Substitutions in an antibody Fv directed at an acylphosphatase

The starting design was an antibody Fv modelled against the acylphosphatase of Thermogymnomonas acidicola. All structures were computed, and each change in binding reflects how a structure prediction model rated the interface, not a measurement.

Target sequence: MGMKSYRVRFFGRVQGVNFRRSTADMARRLGVRGWVMNMPDGSVEALLQGPEERVRELVDYCRTSIRLASVTRVQLEEVEAEEFMDFTVRL

Starting Fv: VH: EVQLQQSGPELVKPGASVKISCKASGYTFTDYYMHWVKQSHGKSLEWVGYTFPKVNLTGYNQKFKSKATLTLDNSSRTAYMELRSLTSEDSAVYYCVRTDNWRGGFALAYWGQGTTLTVSS VL: DIKMTQSPSSMYASLGERVTITCKASQGIDNYVSWFQQKPGKSPKTLIYRTSNLADGVPSRFSGSGSGQDYSLTISSLEYEDMGIYYCLQAYLAPATFGAGTKLELK

Numbering runs sequentially along each chain rather than by an antibody scheme. Antibody residues are marked VH or VL, and unmarked residues belong to the target.

VH lay against the target's helices and adjoining loops. VH Tyr33 and VH Tyr50 met Arg33, while CDR-H2 covered Arg29, Leu30, Gly31 and Arg54. VL held the stretch from Glu82 to Arg90, with backbone hydrogen bonds from VL Tyr92 to Met85 and from VL Ala94 to Glu83. VH Trp47 and VH Phe106 also rested on Met85.

The first mutant, VH Gly104Asp, changed a CDR-H3 glycine that grazed Arg28, Asp86 and Phe87. The predicted effect was neutral, and the starting design was retained. The aspartate only brushed Arg28, forming no salt bridge, although VL Ala96 settled against Met85.

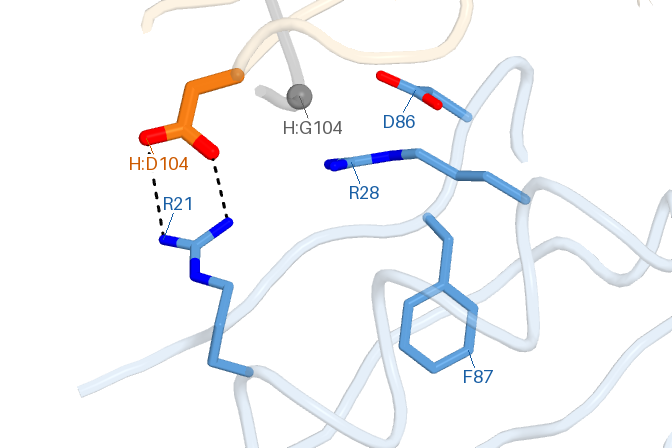
VH Gly104Asp near Arg21, Arg28, Asp86 and Phe87, with the old residue in gray, the new in orange and the target in blue. Only one of the repeated predictions is pictured each time, with dashes for its possible hydrogen bonds; the text follows the consensus of the predictions, so the two can differ.

In VH Lys54Tyr/VL Ala91Ile, the original residues lightly touched Arg29 and Met85, respectively. This mutant scored level with the start and was set aside. The pose shifted, placing the tyrosine against Pro51, Glu53 and Arg54, with a hydrogen bond to Glu53, while the isoleucine made little contact. VH Asp31 gained a salt bridge to Arg54, but VH Val55 left that residue and VH Phe106 left Met85, so gains and losses may have cancelled.

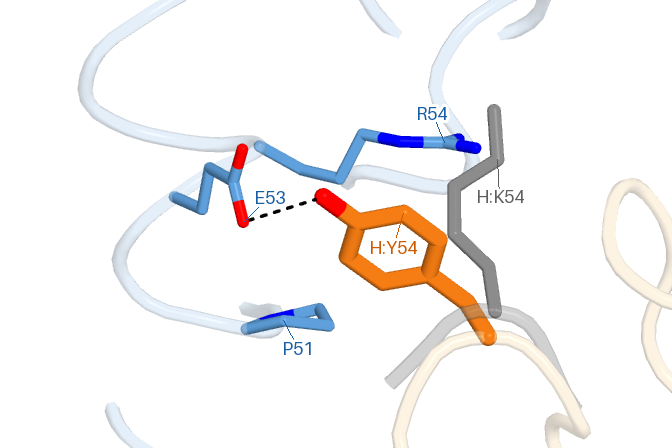
VH Lys54Tyr with Pro51, Glu53 and Arg54, the old binder overlaid on the new pose.

VH Arg103Tyr replaced a CDR-H3 arginine that just reached Arg28. Predicted affinity was essentially unchanged, and the substitution was not kept. The tyrosine found no lasting contact, suggesting that this position contributed little.

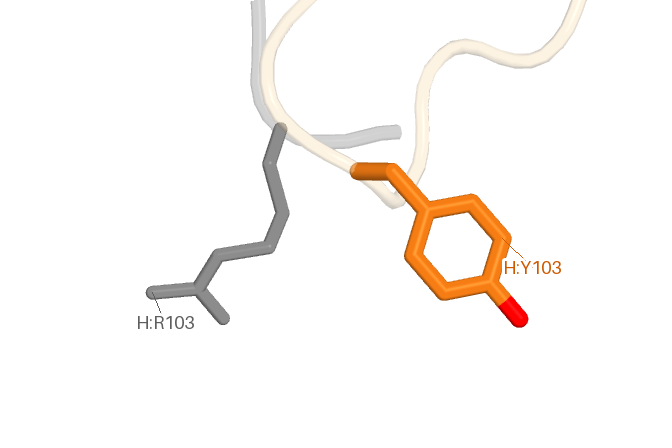
VH Arg103Tyr, with the old binder overlaid on the new pose and no target residue near enough to draw.

VL Leu93Lys altered a CDR-L3 leucine lying against Glu82 and Phe84. The predicted effect was negative. The lysine kept both contacts and even formed a salt bridge with Glu82. A flexible, charged chain was probably a poorer partner for the Phe84 ring, and an exposed ion pair may have offered little compensation.

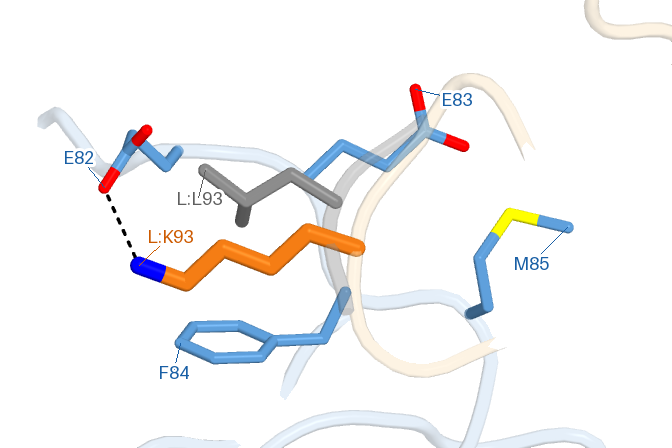
VL Leu93Lys beside Glu82, Glu83, Phe84 and Met85.

VH Arg103Trp/VL Ala96Trp changed residues in slight contact with Arg28 and Met85, respectively. It scored far below the start. The model could not place this Fv reliably, so no new contacts could be assigned. Since VH position 103 had tolerated an aromatic ring, crowding near Met85 by VL Trp96 was the likelier cause, though neither tryptophan was tested alone.

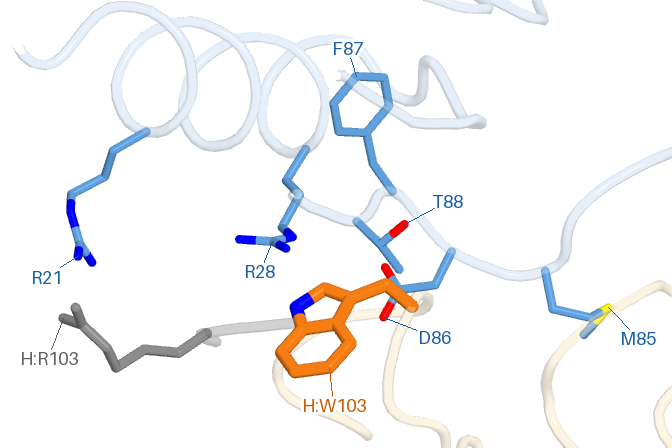
VH Arg103Trp, overlaid on the earlier pose, with Arg21, Arg28 and Met85 to Thr88.

VH Tyr33Glu exchanged the CDR-H1 ring that rested on Arg33. Predicted affinity was higher, and this mutant became the best design so far. The glutamate formed a salt bridge with Arg33, and VL Ala96 closed onto Met85. With VH Tyr50 still covering the arginine, an opposite charge was apparently more useful than a second ring.

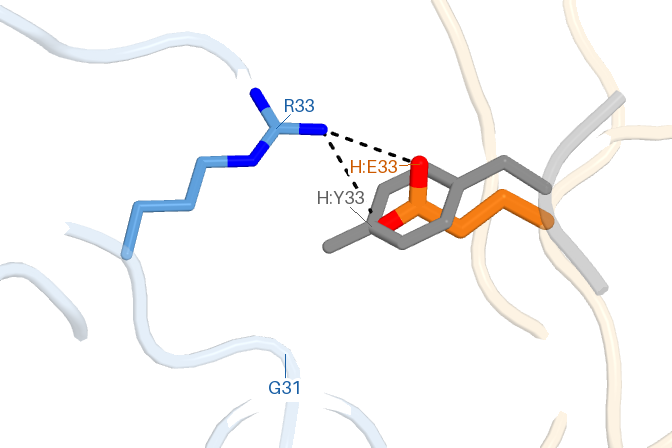
VH Tyr33Glu with Gly31 and Arg33.

On this background, VH Trp102Asp removed a CDR-H3 tryptophan that now only skimmed Arg29. The predicted effect was negligible, and the tryptophan stayed. The aspartate made no stable contact despite the arginines nearby, so neither side chain seemed to matter much.

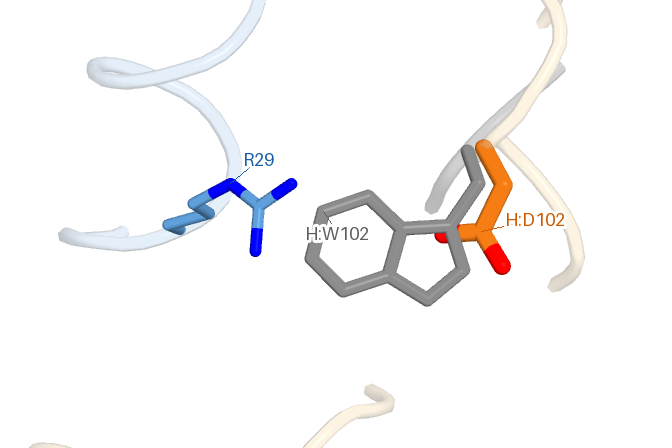
VH Trp102Asp near Arg29.

VL Ala96Val enlarged the CDR-L3 alanine that sat against Met85. The mutant scored on a par with the best design so far and was not adopted. Valine maintained the contact while VL Ala94 lost its own with Met85, suggesting room for a slightly larger nonpolar group but no benefit from it.

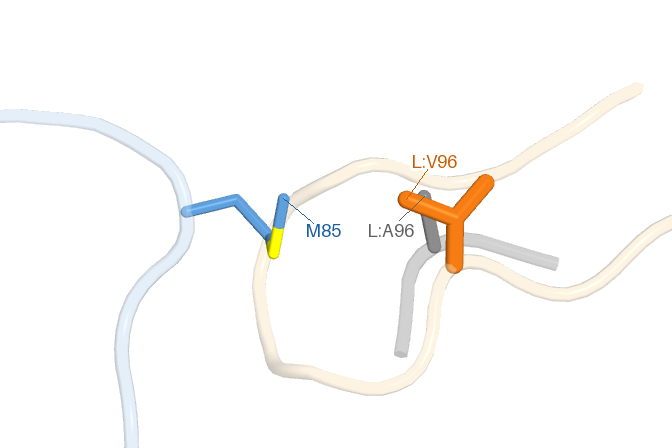
VL Ala96Val against Met85.

VL Leu93Gly removed the side chain lying across Glu82 and Phe84. Predicted affinity was much lower. Glycine kept only glancing contact with Glu83, Phe84 and Met85. Besides uncovering Phe84, it may have loosened the backbone between VL Tyr92 and VL Ala94, both hydrogen-bonded to the target.

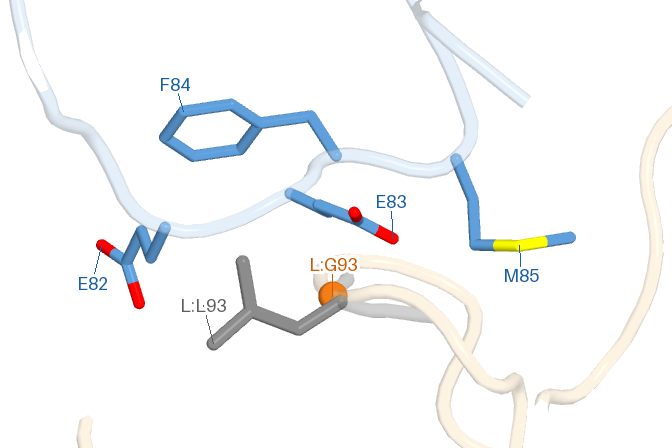
VL Leu93Gly beside Glu82, Glu83, Phe84 and Met85.

VH Phe106Tyr added a hydroxyl to a CDR-H3 residue that contacted Met85 and Asp86 and bonded to Asp86 through its backbone. The predicted effect was neutral, so phenylalanine remained. The tyrosine merely brushed Asp86, but a new backbone hydrogen bond from VH Gly105 to Asp86 may have made up the difference.

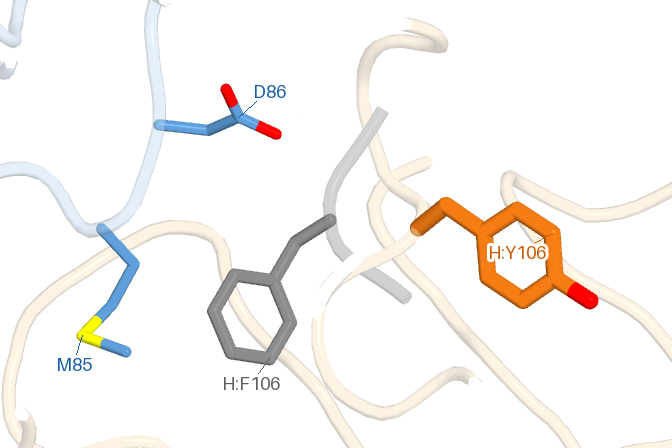
VH Phe106Tyr with Met85 and Asp86.

VH Val55Asp/Trp102Gly replaced a CDR-H2 valine nestled against Leu30 and Arg54, along with the tryptophan that skimmed Arg29. It scored below the best design so far. The aspartate made a salt bridge with Arg54 but gave up Leu30, the glycine only grazed Arg28, and VH Leu57 came away from Gly31. Lost nonpolar contact in CDR-H2 was a plausible cause, since the tryptophan had already seemed dispensable, although glycine could also have made CDR-H3 too flexible.

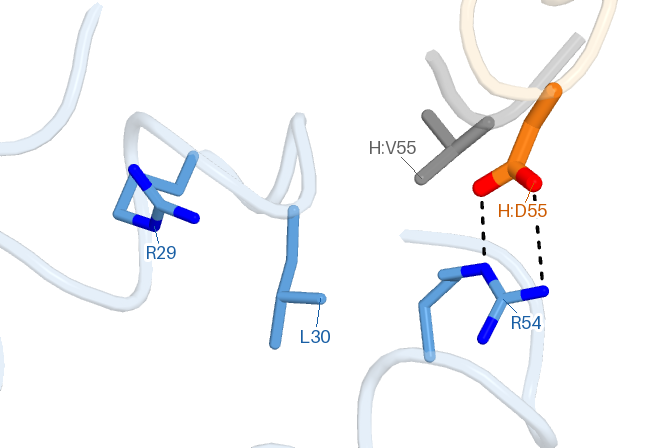
VH Val55Asp with Arg29, Leu30 and Arg54.

In VH Leu57Gly/VL Ala96Arg, the leucine had covered Gly31 and Pro51, and the alanine had met Met85. The predicted effect was strongly negative. The glycine retained only a faint contact with Met1, and the arginine, though still against Met85, lay close to the like-charged Arg33. VH Val55 lost Leu30, VH Phe106 moved from Met85 to Arg28 and Arg33, and VL Arg50 approached Arg28. Lost packing and charge repulsion could both have contributed, and their shares could not be separated.

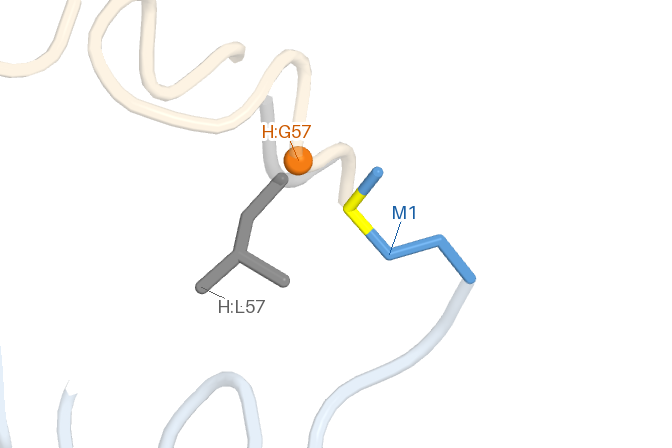
VH Leu57Gly near Met1, the old binder overlaid on the new pose.

VH Lys54Arg/Gly105Asn changed a lysine at the edge of Arg29 and a glycine that grazed Arg28 and Asp86. This mutant scored above its parent and took over as the best design so far. VH Arg54 lay against Arg29 despite their shared charge, as the flat guanidinium groups of arginines sometimes allow. The asparagine had no steady partner, and VH Phe106 lost both its Met85 contact and its backbone bond to Asp86. The contacts thus explained the gain only in part, and neither substitution could be credited alone.

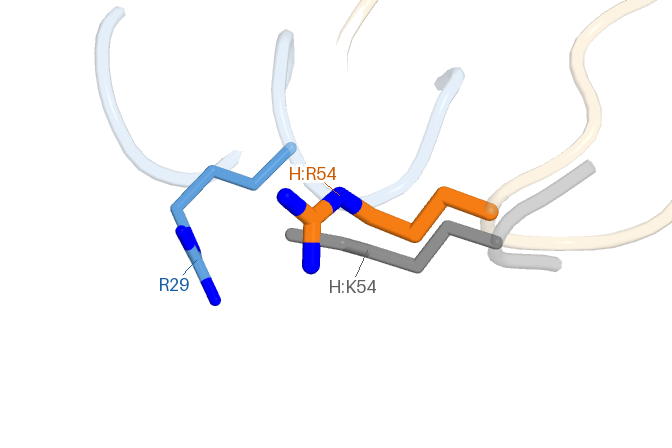
VH Lys54Arg beside Arg29.

VL Leu93His put an imidazole in place of the leucine on Glu82 and Phe84. Predicted affinity was lower. Histidine kept both contacts and added a hydrogen bond to Glu82. As with lysine, a polar interaction seemed unable to replace the leucine's hydrophobic fit against Phe84.

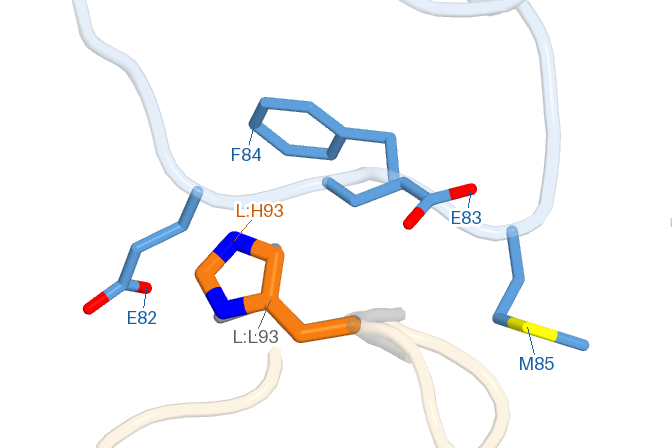
VL Leu93His beside Glu82, Glu83, Phe84 and Met85.

VH Phe106Glu replaced the ring that still rested on Asp86. The mutant scored below the best design so far. The glutamate sat near the Asp86 carboxylate, and repulsion would explain why it was penalized where the uncharged tyrosine had been tolerated.

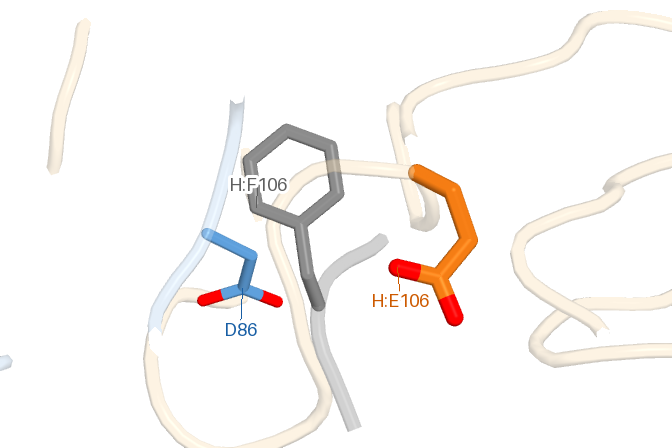
VH Phe106Glu near Asp86, the old binder overlaid on the new pose.

VH Thr99Lys lengthened a CDR-H3 residue that had no consistent contact with the target. The predicted effect was positive, making this the best design so far. The lysine formed a salt bridge with Asp86, VH Phe106 regained Met85, and VL Tyr32 hydrogen-bonded to Thr88. The lysine also approached Arg33, but the pairing of that arginine with VH Glu33 may have softened the repulsion.

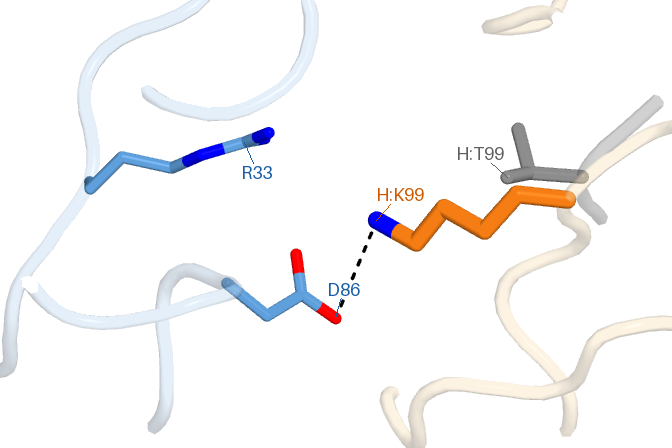
VH Thr99Lys with Arg33 and Asp86.

VH Phe52Asn/Gly104Ile changed the CDR-H2 ring lying over Arg29 and Gly31, together with a glycine that brushed Arg28. Predicted affinity was lower. The isoleucine reached Arg21 and Arg28, but the asparagine hardly touched Arg28 and Gly31, and the bond from VL Tyr32 to Thr88 disappeared. Losing the ring probably cost more than the isoleucine supplied, although a bulky residue might itself have disturbed CDR-H3.

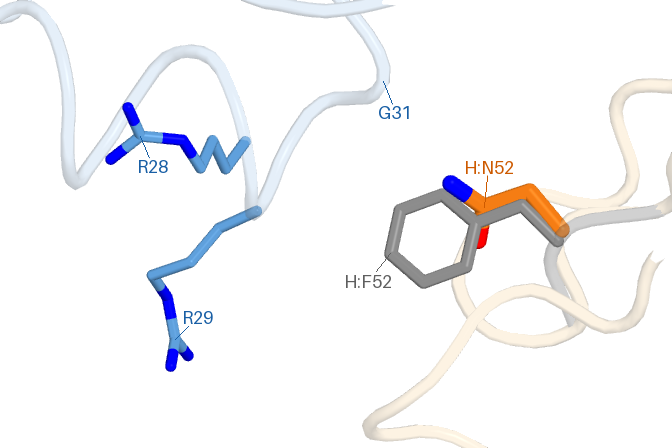
VH Phe52Asn with Arg28, Arg29 and Gly31.

The best design overall was VH Tyr33Glu/Lys54Arg/Thr99Lys/Gly105Asn, with VL unchanged. It scored far above the start and had a confidently predicted interface, in which VH Arg54 also hydrogen-bonded to the backbone of Arg29.

Final Fv: VH: EVQLQQSGPELVKPGASVKISCKASGYTFTDYEMHWVKQSHGKSLEWVGYTFPRVNLTGYNQKFKSKATLTLDNSSRTAYMELRSLTSEDSAVYYCVRKDNWRGNFALAYWGQGTTLTVSS VL: DIKMTQSPSSMYASLGERVTITCKASQGIDNYVSWFQQKPGKSPKTLIYRTSNLADGVPSRFSGSGSGQDYSLTISSLEYEDMGIYYCLQAYLAPATFGAGTKLELK

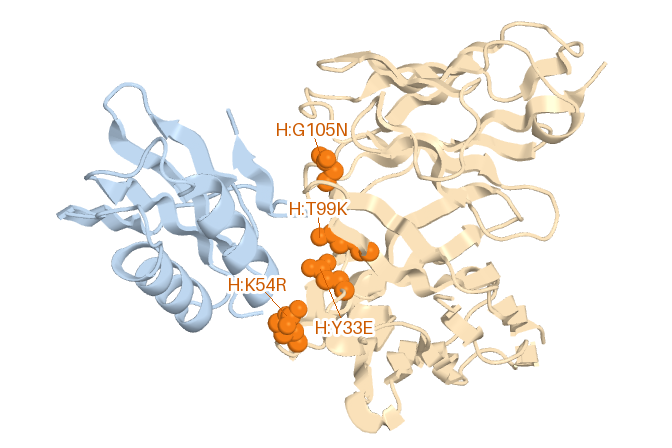
The final complex, with the target in pale blue, the Fv in pale orange and the side chains that differ from the start as orange spheres.

Taken together, the predictions favored two salt bridges, from an acid at VH 33 to Arg33 and from a lysine at VH 99 to Asp86, set among largely nonpolar contacts. Phe84 was best served by leucine at VL 93, between neighbours bonded to the target's backbone. Met85 suited a surround of VH Trp47, an uncharged ring at VH 106 and a small nonpolar residue at VL 96. On the evidence of paired substitutions, the surface from Arg29 to Gly31 and Pro51 favored keeping VH Phe52, VH Val55 and VH Leu57, and accepted arginine at VH 54 alongside asparagine at VH 105. Single substitutions at VH 102 to 104 offered little. The predictions argued against an acid facing Asp86, against polar residues or glycine at VL 93 and, less certainly, against bulk or positive charge at VL 96. A new salt bridge was no assurance of higher predicted affinity when it displaced a well-fitted aliphatic side chain.